# A minibinder on the helical face of shikimate kinase

The surface that the binder covered on this Actinomycetota shikimate kinase ran along a helix and spread onto neighbouring helices and loops. It mixed alanines and branched hydrocarbon side chains with exposed charges. The binder was a helical miniprotein of 67 residues.

Target sequence: MSGHAAVLVTGMSGVGKSTTLCGLAKRGYVTVDTDDGDWIEVVDGEPLWREPLIDALLSQRRDAPLFVQGTVANQWRFYDRFDAVVLLTAPTDVVLDRLRLRTNNPFGKSADERARILADIAEVEPLLRQSATHEIDTTRPLPEVIDVLVGIAETAV

Starting binder sequence: SVEEELSKLAYGPMAEAVMRARRALMSGEEFRRYMEEQYERLKEIVLNLPNYSDEEKEEIIEALKKQ

Predicted complex (target, then binder):
Amino acid sequence: MSGHAAVLVTGMSGVGKSTTLCGLAKRGYVTVDTDDGDWIEVVDGEPLWREPLIDALLSQRRDAPLFVQGTVANQWRFYDRFDAVVLLTAPTDVVLDRLRLRTNNPFGKSADERARILADIAEVEPLLRQSATHEIDTTRPLPEVIDVLVGIAETAV
Amino acid sequence: SVEEELSKLAYGPMAEAVMRARRALMSGEEFRRYMEEQYERLKEIVLNLPNYSDEEKEEIIEALKKQ
């Protein structure tokens, strides 16, 4: 038995996935952000994991816990390859407020865009929740969110 | 950062795939009822948003009707 977990960190855009993964990396944990680099292929407009690359990643021998971040339509094919699937959530008003206040991307400021974000969360997040083994509210202080993730990895072996 | 997370605004592709599947798996009556229920739920969420004016809430609610 490897004794070292692979943990999927998933959730809707705007809930804190990148911040959380960055915090794990700063503590020295092995992290993979599948939104960066070459993990994604677009098929008929749909961003999907490149399955052979994900398979190779999860087949590697590990000497430490691995935290993988992603939210794509074909991720369900790999849920049984992760020792935990952790859904990050934030209250809807927090997500909308983050989008209204941001300065680096104008999306999410119009009423049409906010409605789209609400509708997309309503469609996708319940499905993510059905498949998740754990859920963490990211309005908690970041160090606490990271501590919970590390605890999950330690107990999932 | 929060700003990095928000730069990933591609909700649409996954939501579109889910909606396409839902439409295919439901009868027309089931789908219409689902969409009506979702609209009412989302409207209630918008009405209870803190720090939004009534005008801002109404604009979002009108936009939800177009979804």
């Amino acid at each position: 038995m490897s004794g070292h977990a692979a943990v999927l960190v998933t959730g809707m855009s705007g809930v804190g996935k990148s911040t959380t993964l960055c915090g794990l990396a700063k503590r020295g944990y092995v992290t993979v952000d599948t939104d960066d680099g070459d993990w994604i292929e677009v098929v008929d407009g749909e961003p999907l994991w490149r399955e052979p690359l994900i398979d190779a990643l999860l087949s590697q021998r590990r000497d430490a816990p691995l935290f993988v971040q992603g939210t794509v339509a074909n991720q369900w094919r790999f849920y049984d390859r992760f020792d935990a699937v952790v859904l990050l959530t934030a209250p809807t008003d927090v997500v909308l407020d983050r989008l209204r206040l941001r300065t680096n991307n104008p999306f999410g400021k119009s009423a049409d865009e906010r409605a789209r974000i609400l509708a997309d969360i309503a469609e996708v997040e319940p499905l993510l929740r059905q498949s998740a083994t754990h859920e963490i509210d990211t309005t908690r202080p970041l160090p606490e969110v990271i501590d919970v993730l590390v605890g999950i990895a330690e107990t999932a072996v | 950062s929060v700003e990095e997370e928000l730069s990933k605004l591609a909700y649409g592709p996954m939501a579109e795939a889910v909606m396409r599947a839902r439409r295919a798996l439901m009868s027309g009556e089931e789908f219409r009822r689902y969409m009506e229920e979702q609209y009412e739920r989302l409207k209630e969420i918008v009405l209870n948003l803190p720090n939004y004016s009534d005008e801002e809430k109404e604009e979002i609610i009108e936009a939800l009707k177009k979804q």

All structures and effects described here were predicted by a model, and none was tested by experiment. Each step made one change to the baseline, meaning the best design up to that point, and only improvements were carried forward.

## The N-terminal region and second helix

In step 1, the binder bearing p.Met14Ile was predicted to engage the target about as tightly as the baseline did. Met14, in a binder loop, had rested against the target's Thr71, Val72, Ala73 and Val124. Isoleucine kept all but Ala73, suggesting that either hydrophobic shape served equally well.

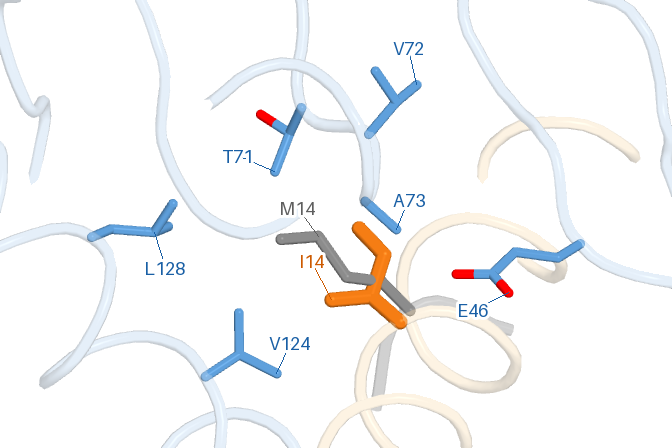
The p.Met14Ile change, with the old side chain in gray, the new in orange, and target residues including Thr71, Val72, Ala73 and Val124 in blue. In every panel, a dashed line is a polar contact in that particular model; the description keeps to bonds found in a majority of the models.

Step 2, p.Ser7Ala, left the computed stability of the complex essentially unchanged. Ser7, in the binder's first helix, had only brushed the target's Arg102 and Asn105, and alanine made no lasting contact. The hydroxyl apparently contributed little.

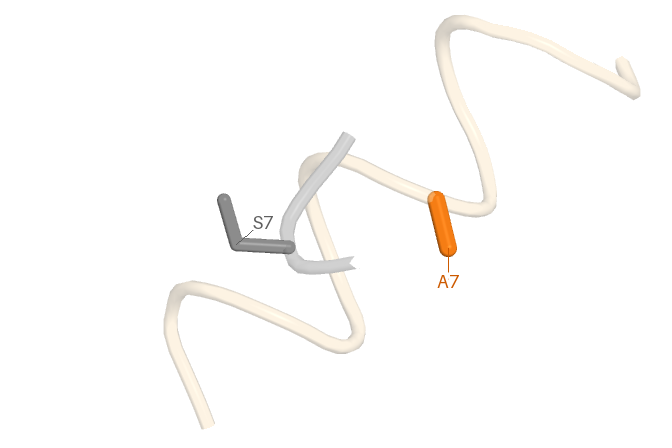
The p.Ser7Ala change, with the old binder laid onto the new pose and no target residue near enough to draw.

Step 3, p.Val18Trp, was flagged as probably binding far more loosely than the baseline. Val18, in the binder's second helix, had lain against the target's Glu123 and Leu127. With tryptophan the binder could not be placed reliably, perhaps because the indole was too large to fit between the helices.

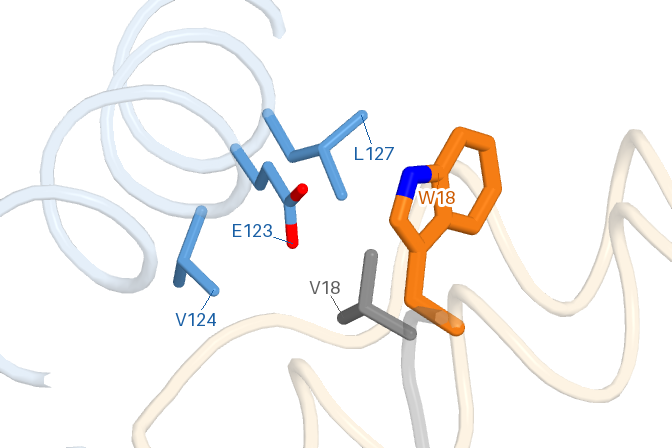
The p.Val18Trp change beside target Glu123, Val124 and Leu127.

## The margins of the interface

With p.Asn51Asp installed in step 4, the design was predicted to be an equivalent binder. Neither residue at this loop position held a steady contact with the target, so the added negative charge had no evident partner.

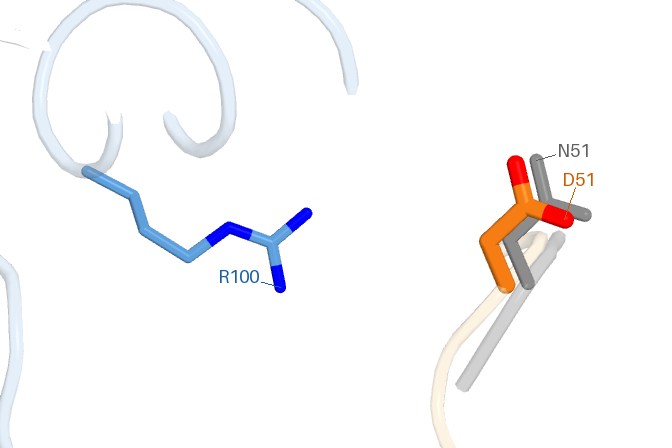
The p.Asn51Asp change near target Arg100.

In step 5, the binder carrying p.Glu5Ala was expected to hold the target as tightly as the baseline did. This first-helix position made no persistent contact in either form. The pose shifted and binder Leu6 met target Asp35, without apparent benefit.

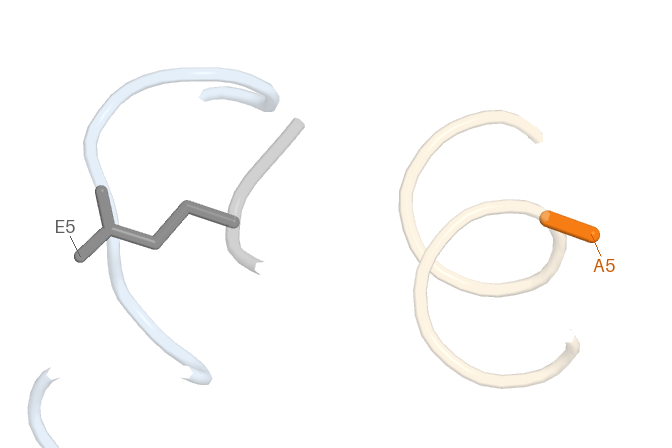
The p.Glu5Ala change, with the old binder superposed on the new pose and no target residue within drawing range.

## Along the target's main contact helix

Step 6, p.Leu42Ala, greatly destabilized the modelled complex. From the binder's third helix, Leu42 had covered the target's Leu118, Ala119 and Ala122, whereas alanine scarcely reached Leu118. Binder Pro13 also lost target Pro47, and a new hydrogen bond from binder Gln67 to the backbone of target Ala115 did not compensate. A flat, alanine-rich patch probably needed a long nonpolar side chain to shield it from water.

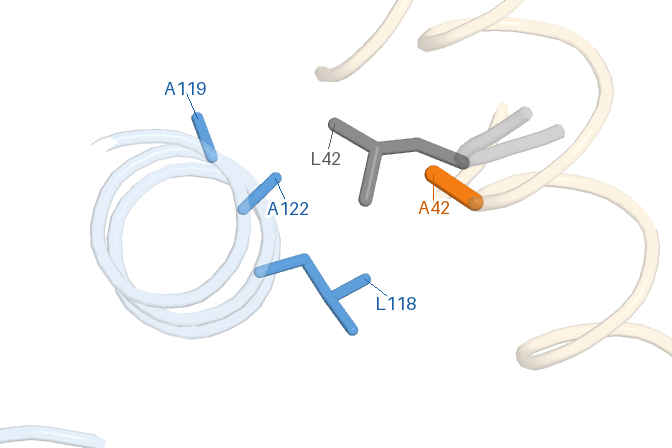
The p.Leu42Ala change opposite target Leu118, Ala119 and Ala122.

Step 7, p.Ile60Val, was judged probably indistinguishable from the baseline. In the binder's fourth helix, the shorter side chain gave up the target's Ala111 but still met Arg114 and Ala115, which seemed sufficient.

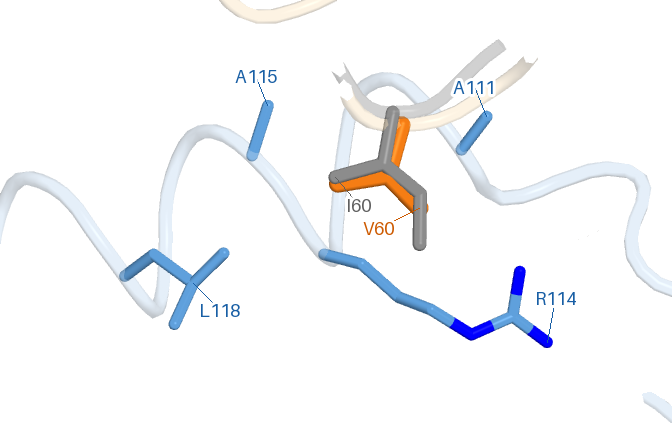
The p.Ile60Val change with target Ala111, Arg114, Ala115 and Leu118.

With p.Val18Tyr in place in step 8, the design was predicted to be an inferior binder. Tyrosine kept valine's contacts with target Glu123 and Leu127 and added Val124, while the pose moved and binder Gln67 reached target Arg116 and Ala119. Taken with the tryptophan result, this suggested that a bulky ring here displaced the binder from a better fit, despite the extra contacts.

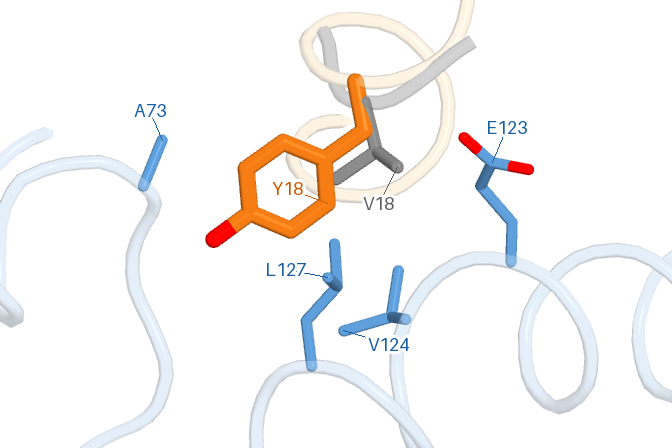
The p.Val18Tyr change among target Ala73, Glu123, Val124 and Leu127.

## The binder's loops and their neighbours

In step 9, the binder bearing p.Met14Ser was predicted to engage the target more tightly than the baseline did, and became the new baseline. Serine gave up methionine's nonpolar contacts and formed a hydrogen bond to target Glu46. As the pose shifted, binder Gln38 gained a hydrogen bond to target Glu123, while binder Tyr11, Pro13 and Leu42 lost target Met12, Pro47 and Ala119, respectively. Since isoleucine had been neutral, the gain may have come from a small polar residue letting the binder settle differently.

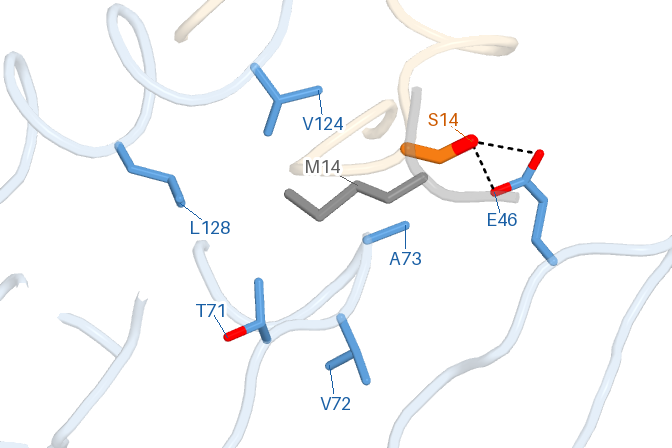
The p.Met14Ser change with target residues including Glu46, Thr71, Val72 and Val124.

Step 10, p.Tyr52Phe, left the modelled complex about as stable as before. The ring, in a binder loop, stayed against target Arg100 and Arg114 and added Leu96. The backbone of binder Asn51 gained a hydrogen bond to target Arg100, but binder Gln38 lost its bond to target Glu123, and these effects may have cancelled.

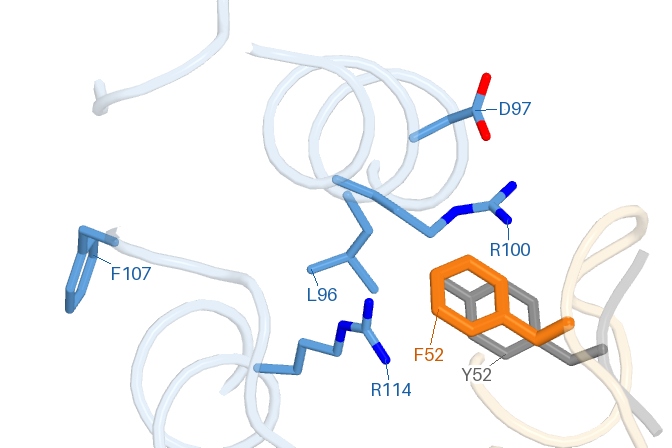
The p.Tyr52Phe change with target residues including Leu96, Arg100 and Arg114.

Step 11, p.Ile45Lys, was rated as probably no different from the baseline. Ile45, in the binder's third helix, had leaned on target Thr92, which lysine only grazed. That contact seemed to matter little.

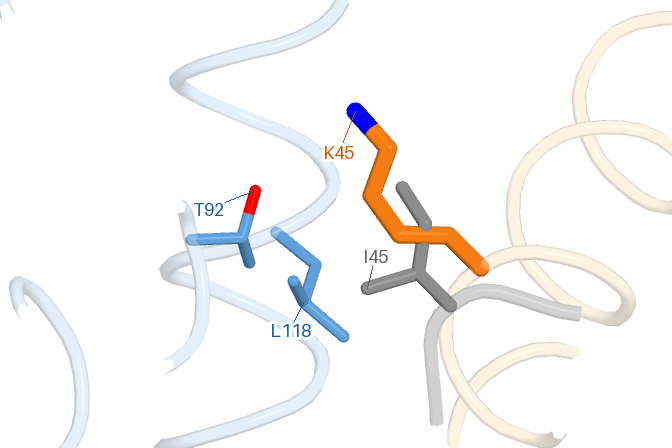
The p.Ile45Lys change near target Thr92 and Leu118.

With p.Ala10Phe installed in step 12, the design was predicted to be a superior binder and became the baseline. Alanine in this binder loop had reached only target Trp76. Phenylalanine kept that contact and added Thr71, Val72, Ala73, Gln75, Val124 and Leu128, including the surface once covered by binder Met14. Burial of the ring in this largely nonpolar hollow was the likely source of the gain.

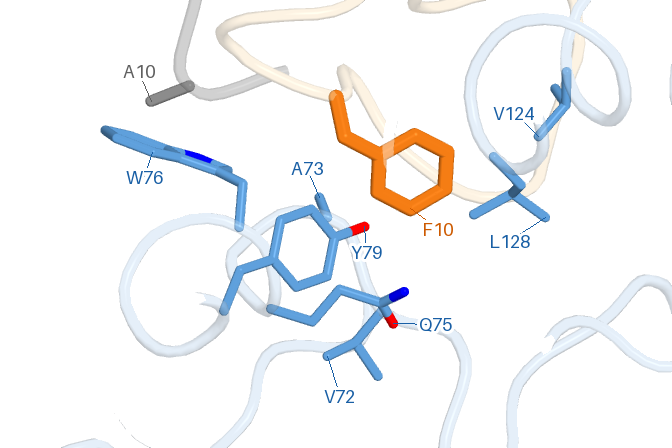
The p.Ala10Phe change, with the old binder laid onto the new pose, among target residues including Val72, Trp76, Val124 and Leu128.

In step 13, the binder carrying p.Phe10Leu was expected to hold the target less tightly than the baseline did. Leucine touched only target Asn74 and Trp76, and binder Gln67 lost target Ala115. Hydrophobicity alone seemed insufficient without the reach and flat face of the ring, and Phe10 was retained.

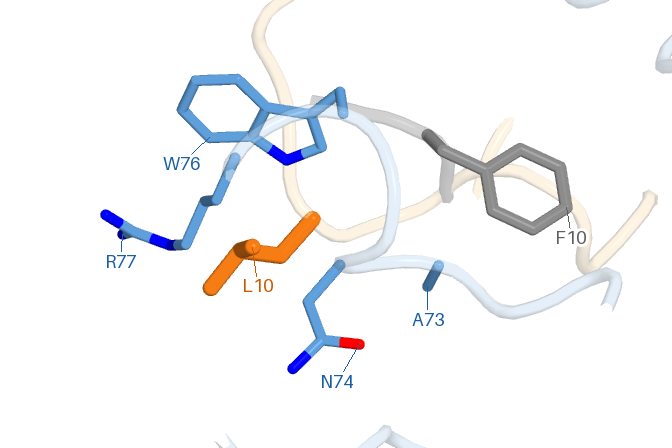
The p.Phe10Leu change, with the old binder superposed on the new pose, beside target Ala73, Asn74, Trp76 and Arg77.

Step 14, p.Ile45Ala, severely destabilized the predicted complex. Binder Ile45 had by then only skimmed target Thr92 and Leu118, yet with alanine no dependable pose emerged. Such light contacts did not explain the loss. Because lysine had been tolerated on an earlier baseline, a sizeable side chain may have been needed to support the binder's own helices.

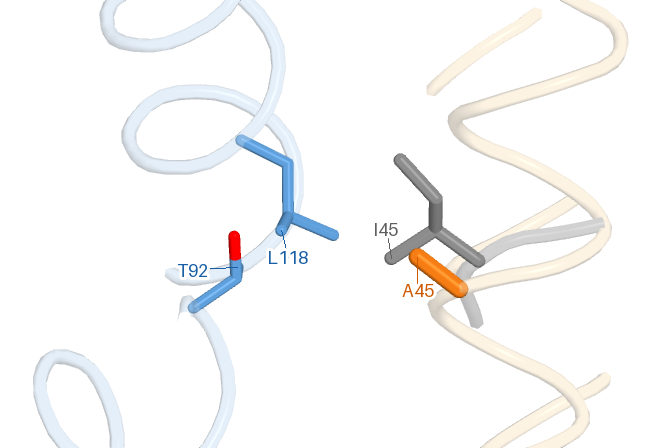
The p.Ile45Ala change near target Thr92 and Leu118.

Step 15, p.Leu9His, was flagged as probably tighter than the baseline and was carried forward. Both residues at this loop position lay against target Trp76, and binder Leu6 lost its contact with target Leu127. An imidazole might have suited the neighbouring indole better than leucine did, but the contacts alone left the gain unexplained.

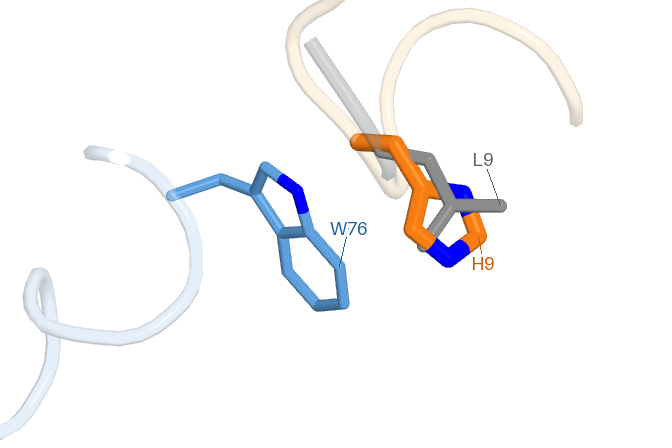
The p.Leu9His change beside target Trp76.

## The binder's fourth helix

With p.Leu64Val in place in step 16, the design was predicted to be an equivalent binder. Valine kept leucine's contact with target Ala115. Binder Gln67 gained hydrogen bonds to the backbone of target Ala115 and Arg116, possibly offset by binder Ile60 and Ala63 losing target Ala115 and Asp112, respectively.

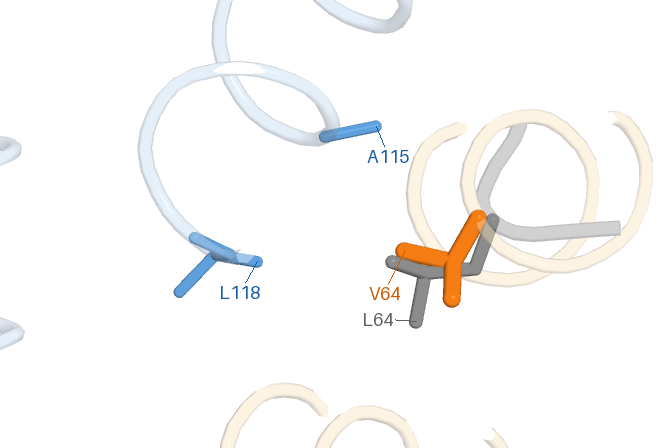
The p.Leu64Val change beside target Ala115 and Leu118.

## The interface as a whole

The best design combined p.Met14Ser, p.Ala10Phe and p.Leu9His. It was predicted to bind far better than the starting design, and its interface was modelled with confidence.

Final binder sequence: SVEEELSKHFYGPSAEAVMRARRALMSGEEFRRYMEEQYERLKEIVLNLPNYSDEEKEEIIEALKKQ

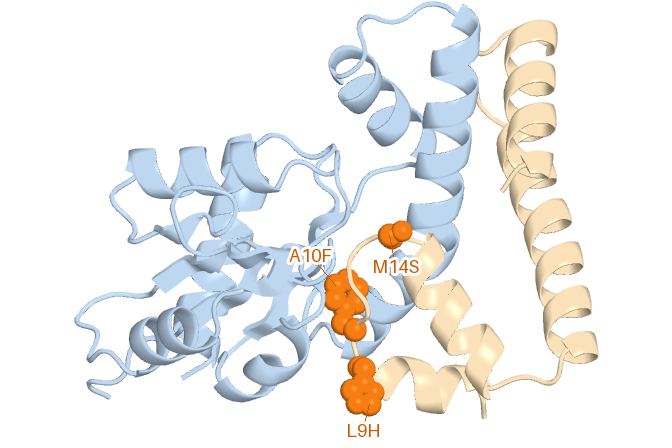
The whole final complex, with the target in pale blue, the binder in pale orange, and the side chains introduced by p.Leu9His, p.Ala10Phe and p.Met14Ser as orange spheres.

The predictions favored an aromatic ring at binder position 10, lodged among target Val72, Trp76, Val124 and Leu128, with histidine at position 9 and a small polar residue at position 14. Ser14 had no steady target contact in the final complex, so its value may have lain in its size. Along the target's main contact helix, they favored a compact valine at binder position 18 and a leucine at position 42. Binder Arg22, Tyr34 and Gln38 supplied polar partners for target Glu123, and binder Lys66 paired with target Asp112, although no step varied these residues.

The changes to avoid, by the same predictions, were bulky rings at binder position 18, alanine at positions 42 or 45, and smaller aliphatic residues at position 10. The substitutions tried at binder positions 5, 7, 51, 52, 60 and 64 made little computed difference.